# Shaping a minibinder for a DUF3224 protein

The target is a DUF3224 domain-containing protein from an Acidobacteriota bacterium.

Target sequence: MASSGEYSFTRTGFTLTETSPGVLTHVTSFEGSATEFNAPLGSLSYSQPLSEGGASSGTCTWVAKTILEDGTVLADIAHGTFERIGMELRVRIKLNHDLSDGRKLRTEGILNHADGSWTGTYVEVS

Starting minibinder: SLREFPYILLFQLSKGENYYDFVAIDQKGNLVVVRVIVDEDGHVSIVVLEDISDETREEIKRRLQ

Backbone model:
């Protein structure tokens, strides 16, 4: 039986780093809650050359830890895409996750840069 | 060494020979216009542009709609 749920994160910090000449990498930290995951905490990152700074979509990576209700700590690594939605402050984010217990999740959500909220849904994919 | 900057770059407004201008979010959550400057060694620096024309301010408002 596949599980599903919702998540709600708040941005807790961010930085922009020059990772090679003319290439900037955004890293944004988040914490929040999700239906069956306790205290998720992680970072969303993406890199683009300055020559592509006008692009409305690209790839991104999420790296996180979360805690199950029984106290088990899971690592969570995800790869996917971002896409700016009509309004430049909102970004749709779709990710495919590999959890350290072998589960795979698919998520889709909206990051709103105006308030730093990132909310969405997940489903387990088996 | 890696340089860090306290901004989220949202979208590009313009570019020149050795710089790129962006609308960005600063650490206080405010929208600012920043200039990303590439020096002769290829390294990046970022400065806030404070005297933004009324025309540019209206363009920013349109894109944030």
């Amino acid at each position: 039986m596949a599980s599903s749920g919702e998540y709600s994160f708040t941005r807790t910090g961010f930085t922009l780093t020059e990772t090679s000449p003319g290439v900037l990498t955004h890293v944004t930290s988040f914490e929040g809650s999700a239906t069956e995951f306790n205290a998720p905490l992680g970072s969303l990152s993406y890199s683009q050359p300055l020559s592509e700074g006008g692009a409305s979509s690209g790839t991104c990576t999420w790296v996180a830890k979360t805690i199950l209700e029984d106290g088990t700590v899971l690592a969570d690594i995800a790869h996917g895409t971002f896409e700016r939605i009509g309004m430049e402050l909102r970004v749709r984010i779709k990710l495919n996750h590999d959890l350290s217990d072998g589960r795979k999740l698919r998520t889709e959500g909206i990051l709103n840069h105006a308030d730093g909220s990132w909310t969405g849904t997940y489903v387990e994919v088996s | 060494s890696l340089r860090e900057f306290p901004y989220i770059l949202l979208f590009q407004l313009s570019k020149g020979e050795n710089y790129y201008d962006f609308v960005a979010i600063d650490q206080k959550g405010n929208l600012v216009v920043v200039r990303v400057i590439v020096d002769e060694d290829g390294h990046v620096s970022i400065v806030v542009l404070e005297d933004i024309s009324d025309e540019t301010r209206e363009e920013i408002k349109r894109r944030l709609q």

Every structure and every effect on binding described here is computed rather than measured.

## The second strand and its surroundings

The first candidate, p.Leu9His, is predicted to be severely damaging. Leu9, in the binder's second strand, rests against target Leu16 and His26, and its backbone hydrogen-bonds to that histidine. With the substitution, the binder has no reliable placement on the target. A polar ring may be a poor stand-in for leucine's flexible hydrocarbon. The starting design remains the template, the best design so far, on which the next candidate is built.

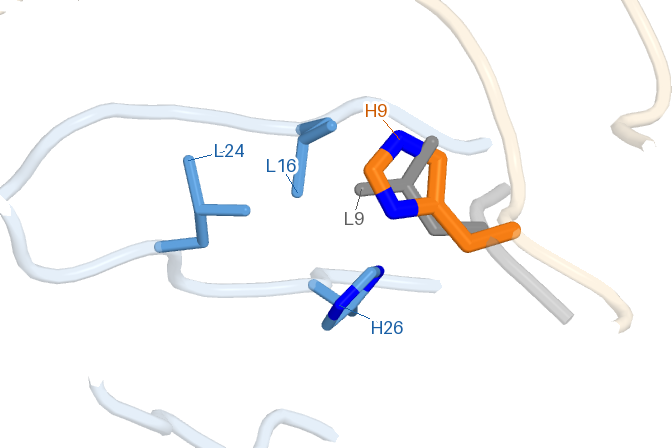
Binder p.Leu9His beside target Leu16, Leu24 and His26, with the old side chain gray, the new one orange and target residues blue. Only one of the repeated predictions is pictured each time, with dashes for its possible hydrogen bonds; a bond that most other predictions lack is treated as absent in the text.

Combining p.Glu4Ala/p.Val38Trp/p.Val44Lys sends computed binding down. Locally the changes look attractive: binder Trp38 reaches target Leu50, which valine only grazed, and Lys44 forms a salt bridge with target Glu18. However, binder positions 3 and 44 both lose backbone hydrogen bonds to Glu18, and binder Leu2 leaves target Thr17. Position 4 makes little contact either way. The gains may not repay those losses, and the template stays.

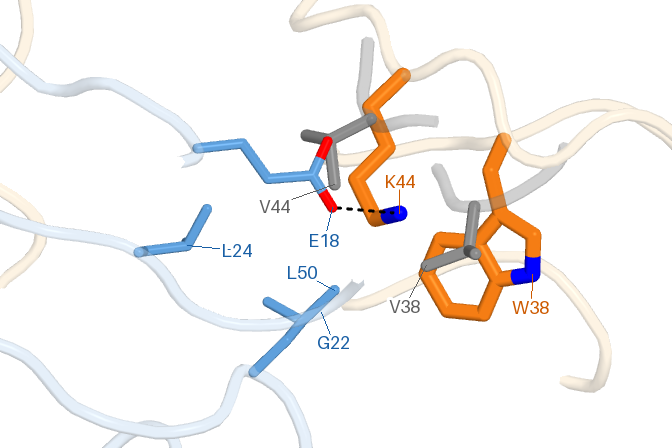
Binder p.Val44Lys and p.Val38Trp with target Glu18, Gly22, Leu24 and Leu50.

The candidate p.Leu9Tyr/p.Gln12Asn/p.Leu64His ranks far worse and yields no trustworthy bound structure. It replaces two packing leucines with polar aromatics: Leu9 again, and Leu64 in the binder's helix, which lay against target Leu89. Binder Gln12 had only skimmed the surface. Position 9 is a plausible culprit, but the three effects cannot be separated.

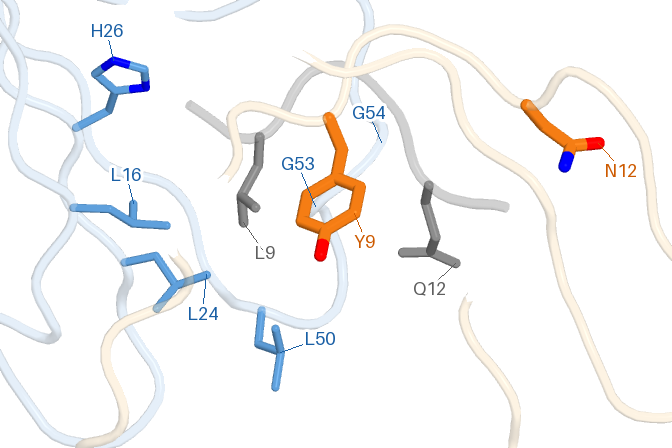
Binder p.Leu9Tyr and p.Gln12Asn with target Leu16, His26, Leu50, Gly53 and Gly54.

## Around target Phe14 and Glu18

On its own, p.Ile8Phe is predicted to be advantageous. This second-strand position gives up contact with target Arg11 but keeps Phe14, His26 and His113, a cluster of rings that plausibly suits phenylalanine better than the beta-branched isoleucine. Elsewhere, binder Gln12 now meets target Gly54 and hydrogen-bonds to its backbone, while binder Tyr20 reaches target Ser51. Phe8 enters the template.

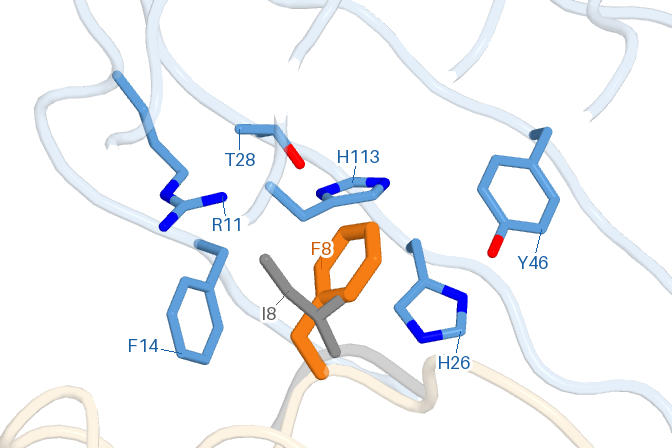
Binder p.Ile8Phe among target Arg11, Phe14, His26 and His113.

Next, p.Gln27Tyr is expected to hurt. Gln27, in a binder loop, leans on target Phe14, whereas tyrosine hardly makes contact, perhaps because its rigid ring cannot follow the same path. A new backbone hydrogen bond between binder Arg63 and target Glu88 does not rescue the candidate, so Gln27 stays.

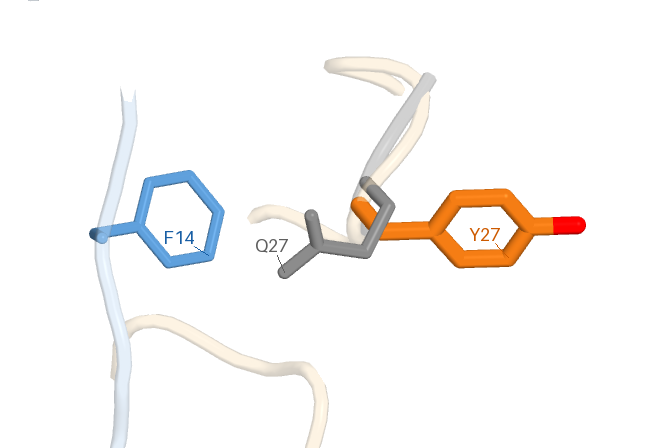
Binder p.Gln27Tyr next to target Phe14.

With p.Arg3Lys, the predicted effect is neutral. This first-strand residue pairs backbone to backbone with target Glu18, a hydrogen bond that either side chain can support. The template keeps arginine.

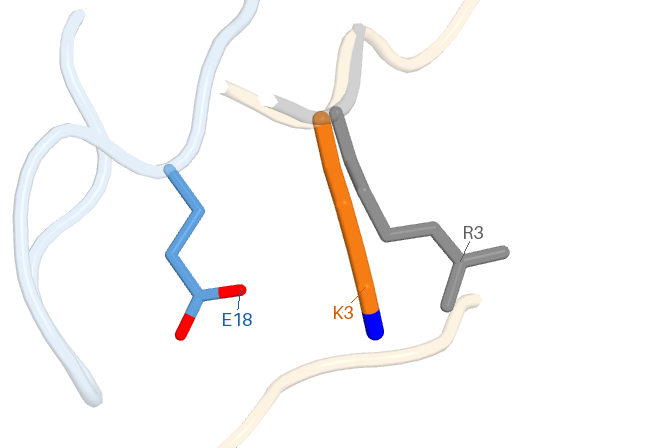
Binder p.Arg3Lys next to target Glu18.

Back in the second strand, p.Phe8Leu is predicted to be tolerated, ranking about level with the template. Leucine holds on to target Phe14 and His113 and trades His26 for Arg11. An aromatic ring therefore seems optional, and the shape of the hydrophobic side chain may matter more. Phe8 is retained.

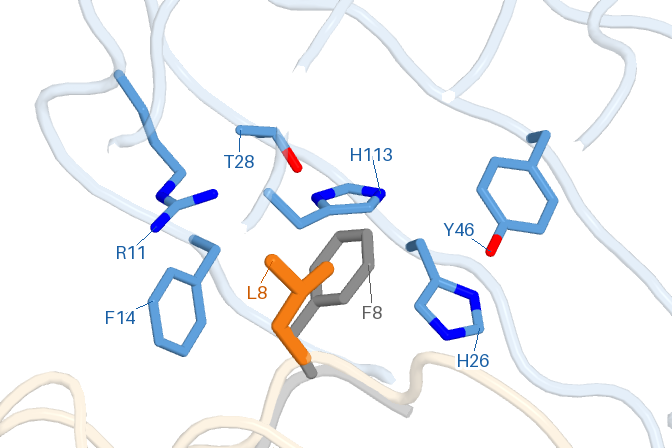
Binder p.Phe8Leu among target Arg11, Phe14, His26 and His113.

## Along the target strand from Phe14 to Thr19

Computed binding goes up with p.Glu4Thr/p.Ile46Met. Both original residues only brushed the target. Now Thr4, in the binder's first strand, sits against target Thr17, and Met46, in the fifth, reaches target Leu16 and Leu24. Binder His43 also gains contact with target Glu18. Threonine suits strands, and methionine's longer, flexible chain suits a leucine patch, so either could contribute. Both are carried forward.

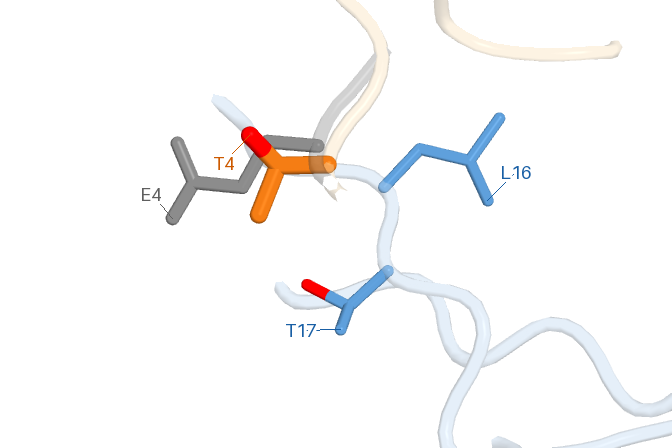
Binder p.Glu4Thr alongside target Leu16 and Thr17.

The pair p.Thr4Ser/p.Tyr7Gln is predicted to be strongly deleterious, leaving the bound arrangement uncertain. Serine removes a methyl group from the residue facing target Thr17. Glutamine replaces a binder loop tyrosine that only lightly touched target Phe14, Leu16 and His26. These modest contacts do not explain so large a drop, and neither substitution is kept.

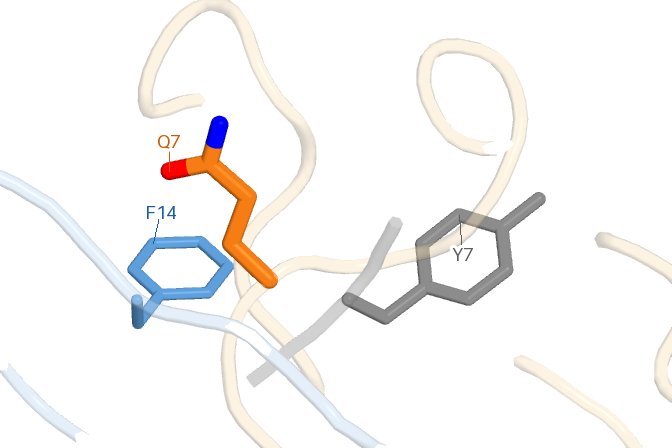
Binder p.Tyr7Gln near target Phe14, with the variant laid onto the template's pose.

For p.Phe8Ala/p.Tyr20Trp/p.Val44Asn, computed binding falls steeply. Binder Ala8 still touches target Phe14 but no longer reaches His26 or His113. Trp20, in the binder's third strand, adds a hydrogen bond to the backbone of target Leu50, and binder Asn44 adds one to target Glu18. One reading is that extra polar bonds cannot make up for the space left empty at position 8. The template is unchanged.

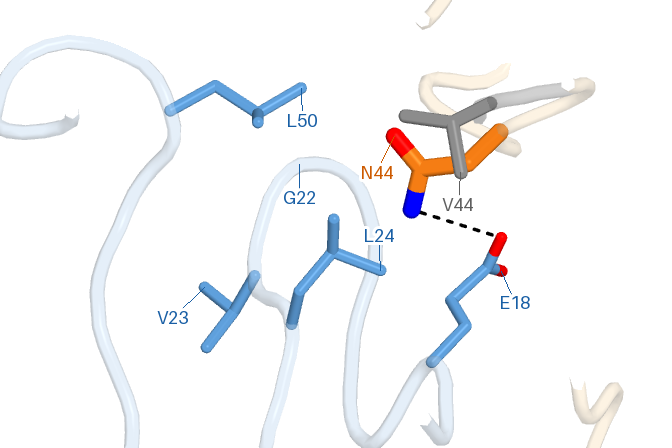
Binder p.Val44Asn with target Glu18, Gly22, Leu24 and Leu50.

The combination p.Arg3Met/p.Phe5Ser/p.Leu9Phe is expected to hurt badly, and no dependable complex emerges. In the template, binder Arg3 and Phe5 pair with the backbones of target Glu18 and Leu16, while binder Phe5 and Leu9 both press on Leu16. Shrinking one of these hydrophobic residues while enlarging the other may upset that fit. The candidate is dropped.

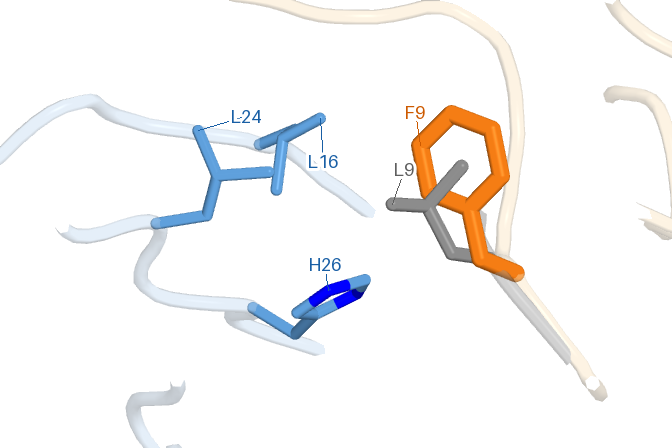
Binder p.Leu9Phe beside target Leu16, Leu24 and His26.

The candidate p.Leu2Met/p.Phe8Tyr/p.Asn18Asp is predicted to be beneficial. Met2, near the binder's N-terminus, touches target Thr17 and Thr19 as leucine did, and Tyr8 keeps target Phe14, His26 and His113. Binder loop position 18 has no consistent partner before or after. The only added contact is between binder Gln12 and target Gly53, so the source of the gain is unclear. All three substitutions join the template.

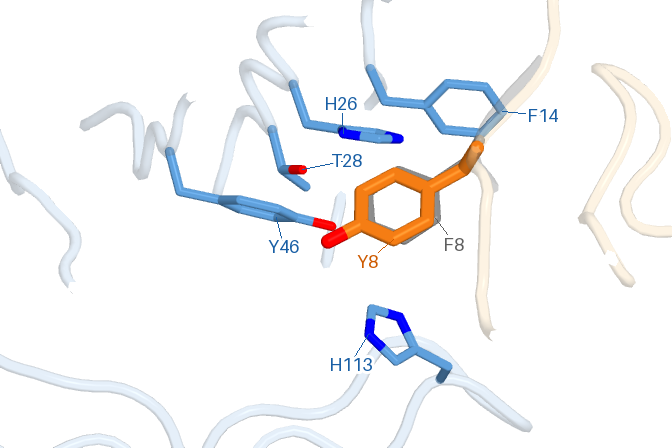
Binder p.Phe8Tyr among target Phe14, His26, Thr28, Tyr46 and His113.

Taken alone, p.Tyr7Ser ranks far worse. Binder position 7 loses a faint touch on target His26 and binder Gln12 slips off target Gly53, while binder Ile25 gains target His113. Such small shifts hardly account for the result. Tyrosine may instead support the loop leading into binder positions 8 and 9, which would also fit the earlier glutamine result. Tyr7 stays.

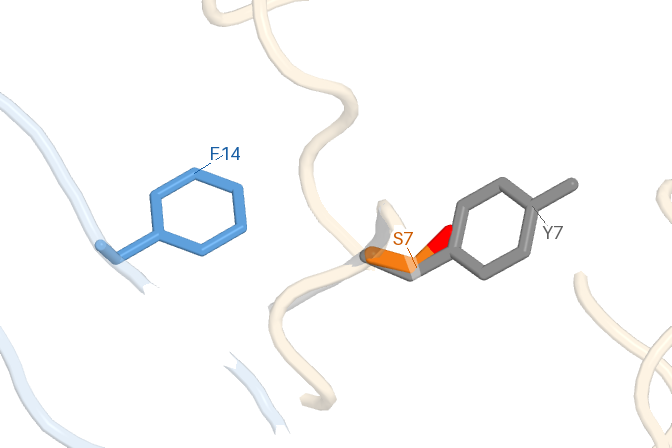
Binder p.Tyr7Ser near target Phe14.

## The fifth strand and the target His26 patch

With p.Leu9Phe/p.Val44Ile, computed binding goes down. Binder Phe9 keeps target Leu16 but loses both the packing and the backbone hydrogen bond to His26. Binder Tyr8 also leaves His26, gaining target Arg11, Thr28 and a hydrogen bond to His113, while binder Phe5 loses its packing against Leu16. In the fifth strand, Ile44 spreads onto target Gly22, Leu24 and Leu50, yet binder positions 43 and 44 no longer hydrogen-bond to target Glu18. The added bulk seems to displace existing interactions, and the pair is set aside.

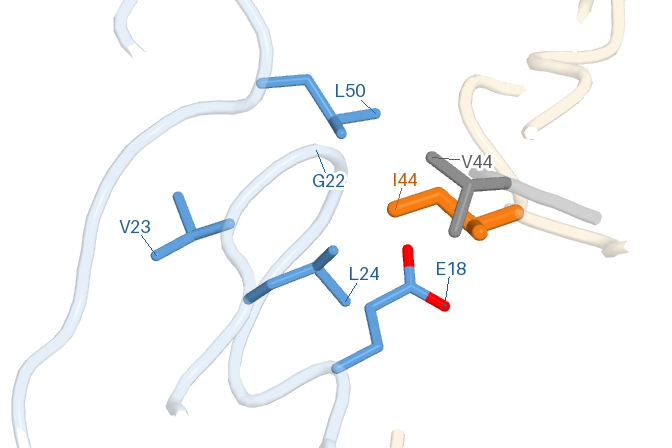
Binder p.Val44Ile with target Glu18, Gly22, Leu24 and Leu50.

In the same strand, p.Gly42Glu leaves computed binding about where it was. The backbone hydrogen bond to target Gly22 survives, and the new side chain finds no evident partner. Binder Arg63 picks up a backbone bond to target Glu88, without a clear net benefit. The template keeps glycine.

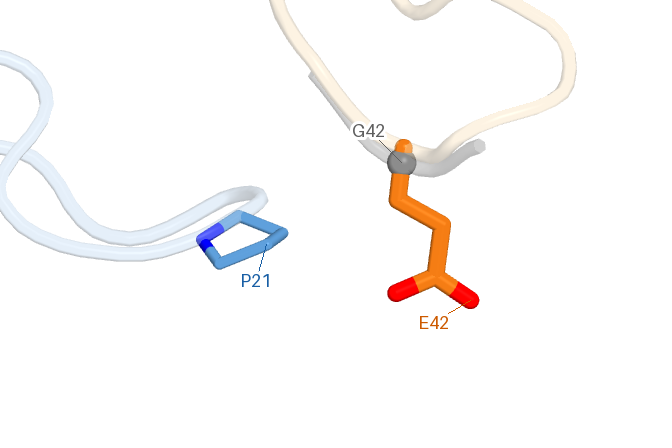
Binder p.Gly42Glu near target Pro21.

Together, p.Thr4Ser/p.Tyr8Leu/p.His43Tyr are predicted to be damaging. Binder Ser4 exchanges packing for a hydrogen bond with target Thr17. Leu8 touches target Arg11 and Phe14 but loses His26 and His113, and binder Leu9 loses its bond to His26. Tyr43 still lies against target Glu18 and Pro21, without histidine's hydrogen bond to Glu18. Leucine was tolerated at position 8 in an earlier template, so it cannot simply take the blame. None of these is adopted.

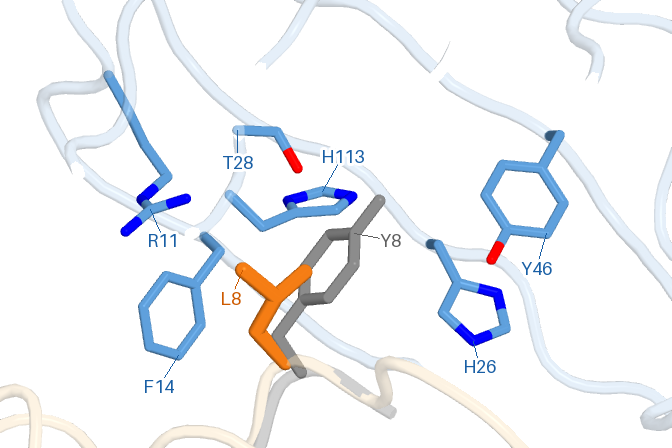
Binder p.Tyr8Leu among target Arg11, Phe14, His26 and His113.

## Loops on both sides of the interface

The candidate p.Tyr7Glu/p.Phe11Arg/p.Arg63Tyr ranks much worse and cannot be placed on the target with any certainty. In the template, binder Phe11 and the helix residue Arg63 both contact Glu88 in a target loop, with Arg63 forming a salt bridge that tyrosine cannot make. Arginine at position 11 might offer a replacement charge, but there is no sign of rescue. Losing binder Tyr7 could also explain the fall. The template stands.

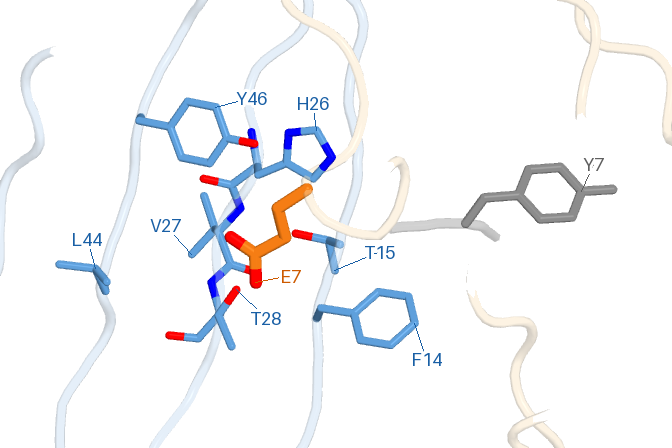
Binder p.Tyr7Glu laid onto the template's pose, near target Phe14, Thr15, His26 and Thr28.

Computed binding drops sharply with p.Phe5Leu/p.Tyr7Phe/p.Gln12Asn. Binder Leu5 preserves the backbone bond and packing with target Leu16, and Phe7 remains marginal at the interface. The shorter Asn12 scarcely reaches target Gly53 and Gly54 and loses the hydrogen bond there. Binder Phe11 and Arg63 stop packing against target Glu88, and binder Met46 leaves target Leu24, although new contacts appear at target Thr15, Met87 and His113. Lost reach at position 12 or the missing hydroxyl at position 7 could matter, but neither is tested alone.

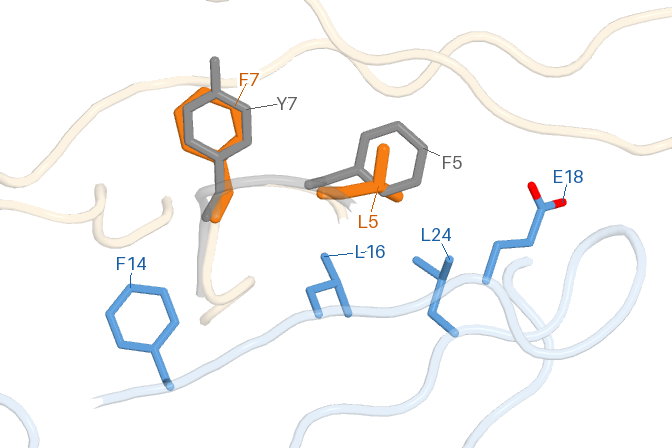
Binder p.Phe5Leu and p.Tyr7Phe with target Phe14, Leu16, Glu18 and Leu24.

## The whole interface

The best design overall carries p.Leu2Met/p.Glu4Thr/p.Ile8Tyr/p.Asn18Asp/p.Ile46Met. It ranks far better than the start, and its interface is predicted with confidence.

Final minibinder: SMRTFPYYLLFQLSKGEDYYDFVAIDQKGNLVVVRVIVDEDGHVSMVVLEDISDETREEIKRRLQ

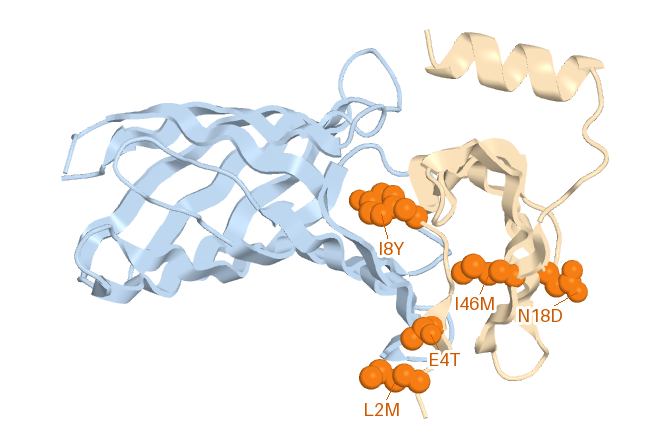
The final complex, with the target pale blue, the binder pale orange and side chains that differ from the start as orange spheres.

The predictions favor a binder that pairs with the target's backbone: binder positions 3, 5 and 42 bond to target Glu18, Leu16 and Gly22, respectively. Positions 3 and 42 each accept an alternative side chain that preserves this pairing.

Around that framework, they favor a substantial, largely hydrophobic residue at binder position 8, such as tyrosine or phenylalanine, against target Phe14, His26 and His113. Binder Phe5, Leu9 and Met46 cover target Leu16, and binder Thr4 meets target Thr17, though Thr4 and Met46 are supported only as a pair. Toward the target's loops, the best design uses Gln12 to reach the backbone of target Gly54, and Tyr20, Phe22 and Val36 to surround target Leu50. Its helix offers the positive Arg63 to target Glu88 and the hydrophobic Leu64 to target Leu89.

The predictions argue against rings at binder position 9, tyrosine at 27 and replacing Tyr7, however slight its contacts look. Alanine at 8, asparagine at 12 and replacements for Val44 are also suspect, although they appear only in combinations. On this target, a new contact is seldom expected to help if it comes at the cost of the existing interactions with target Glu18 and His26.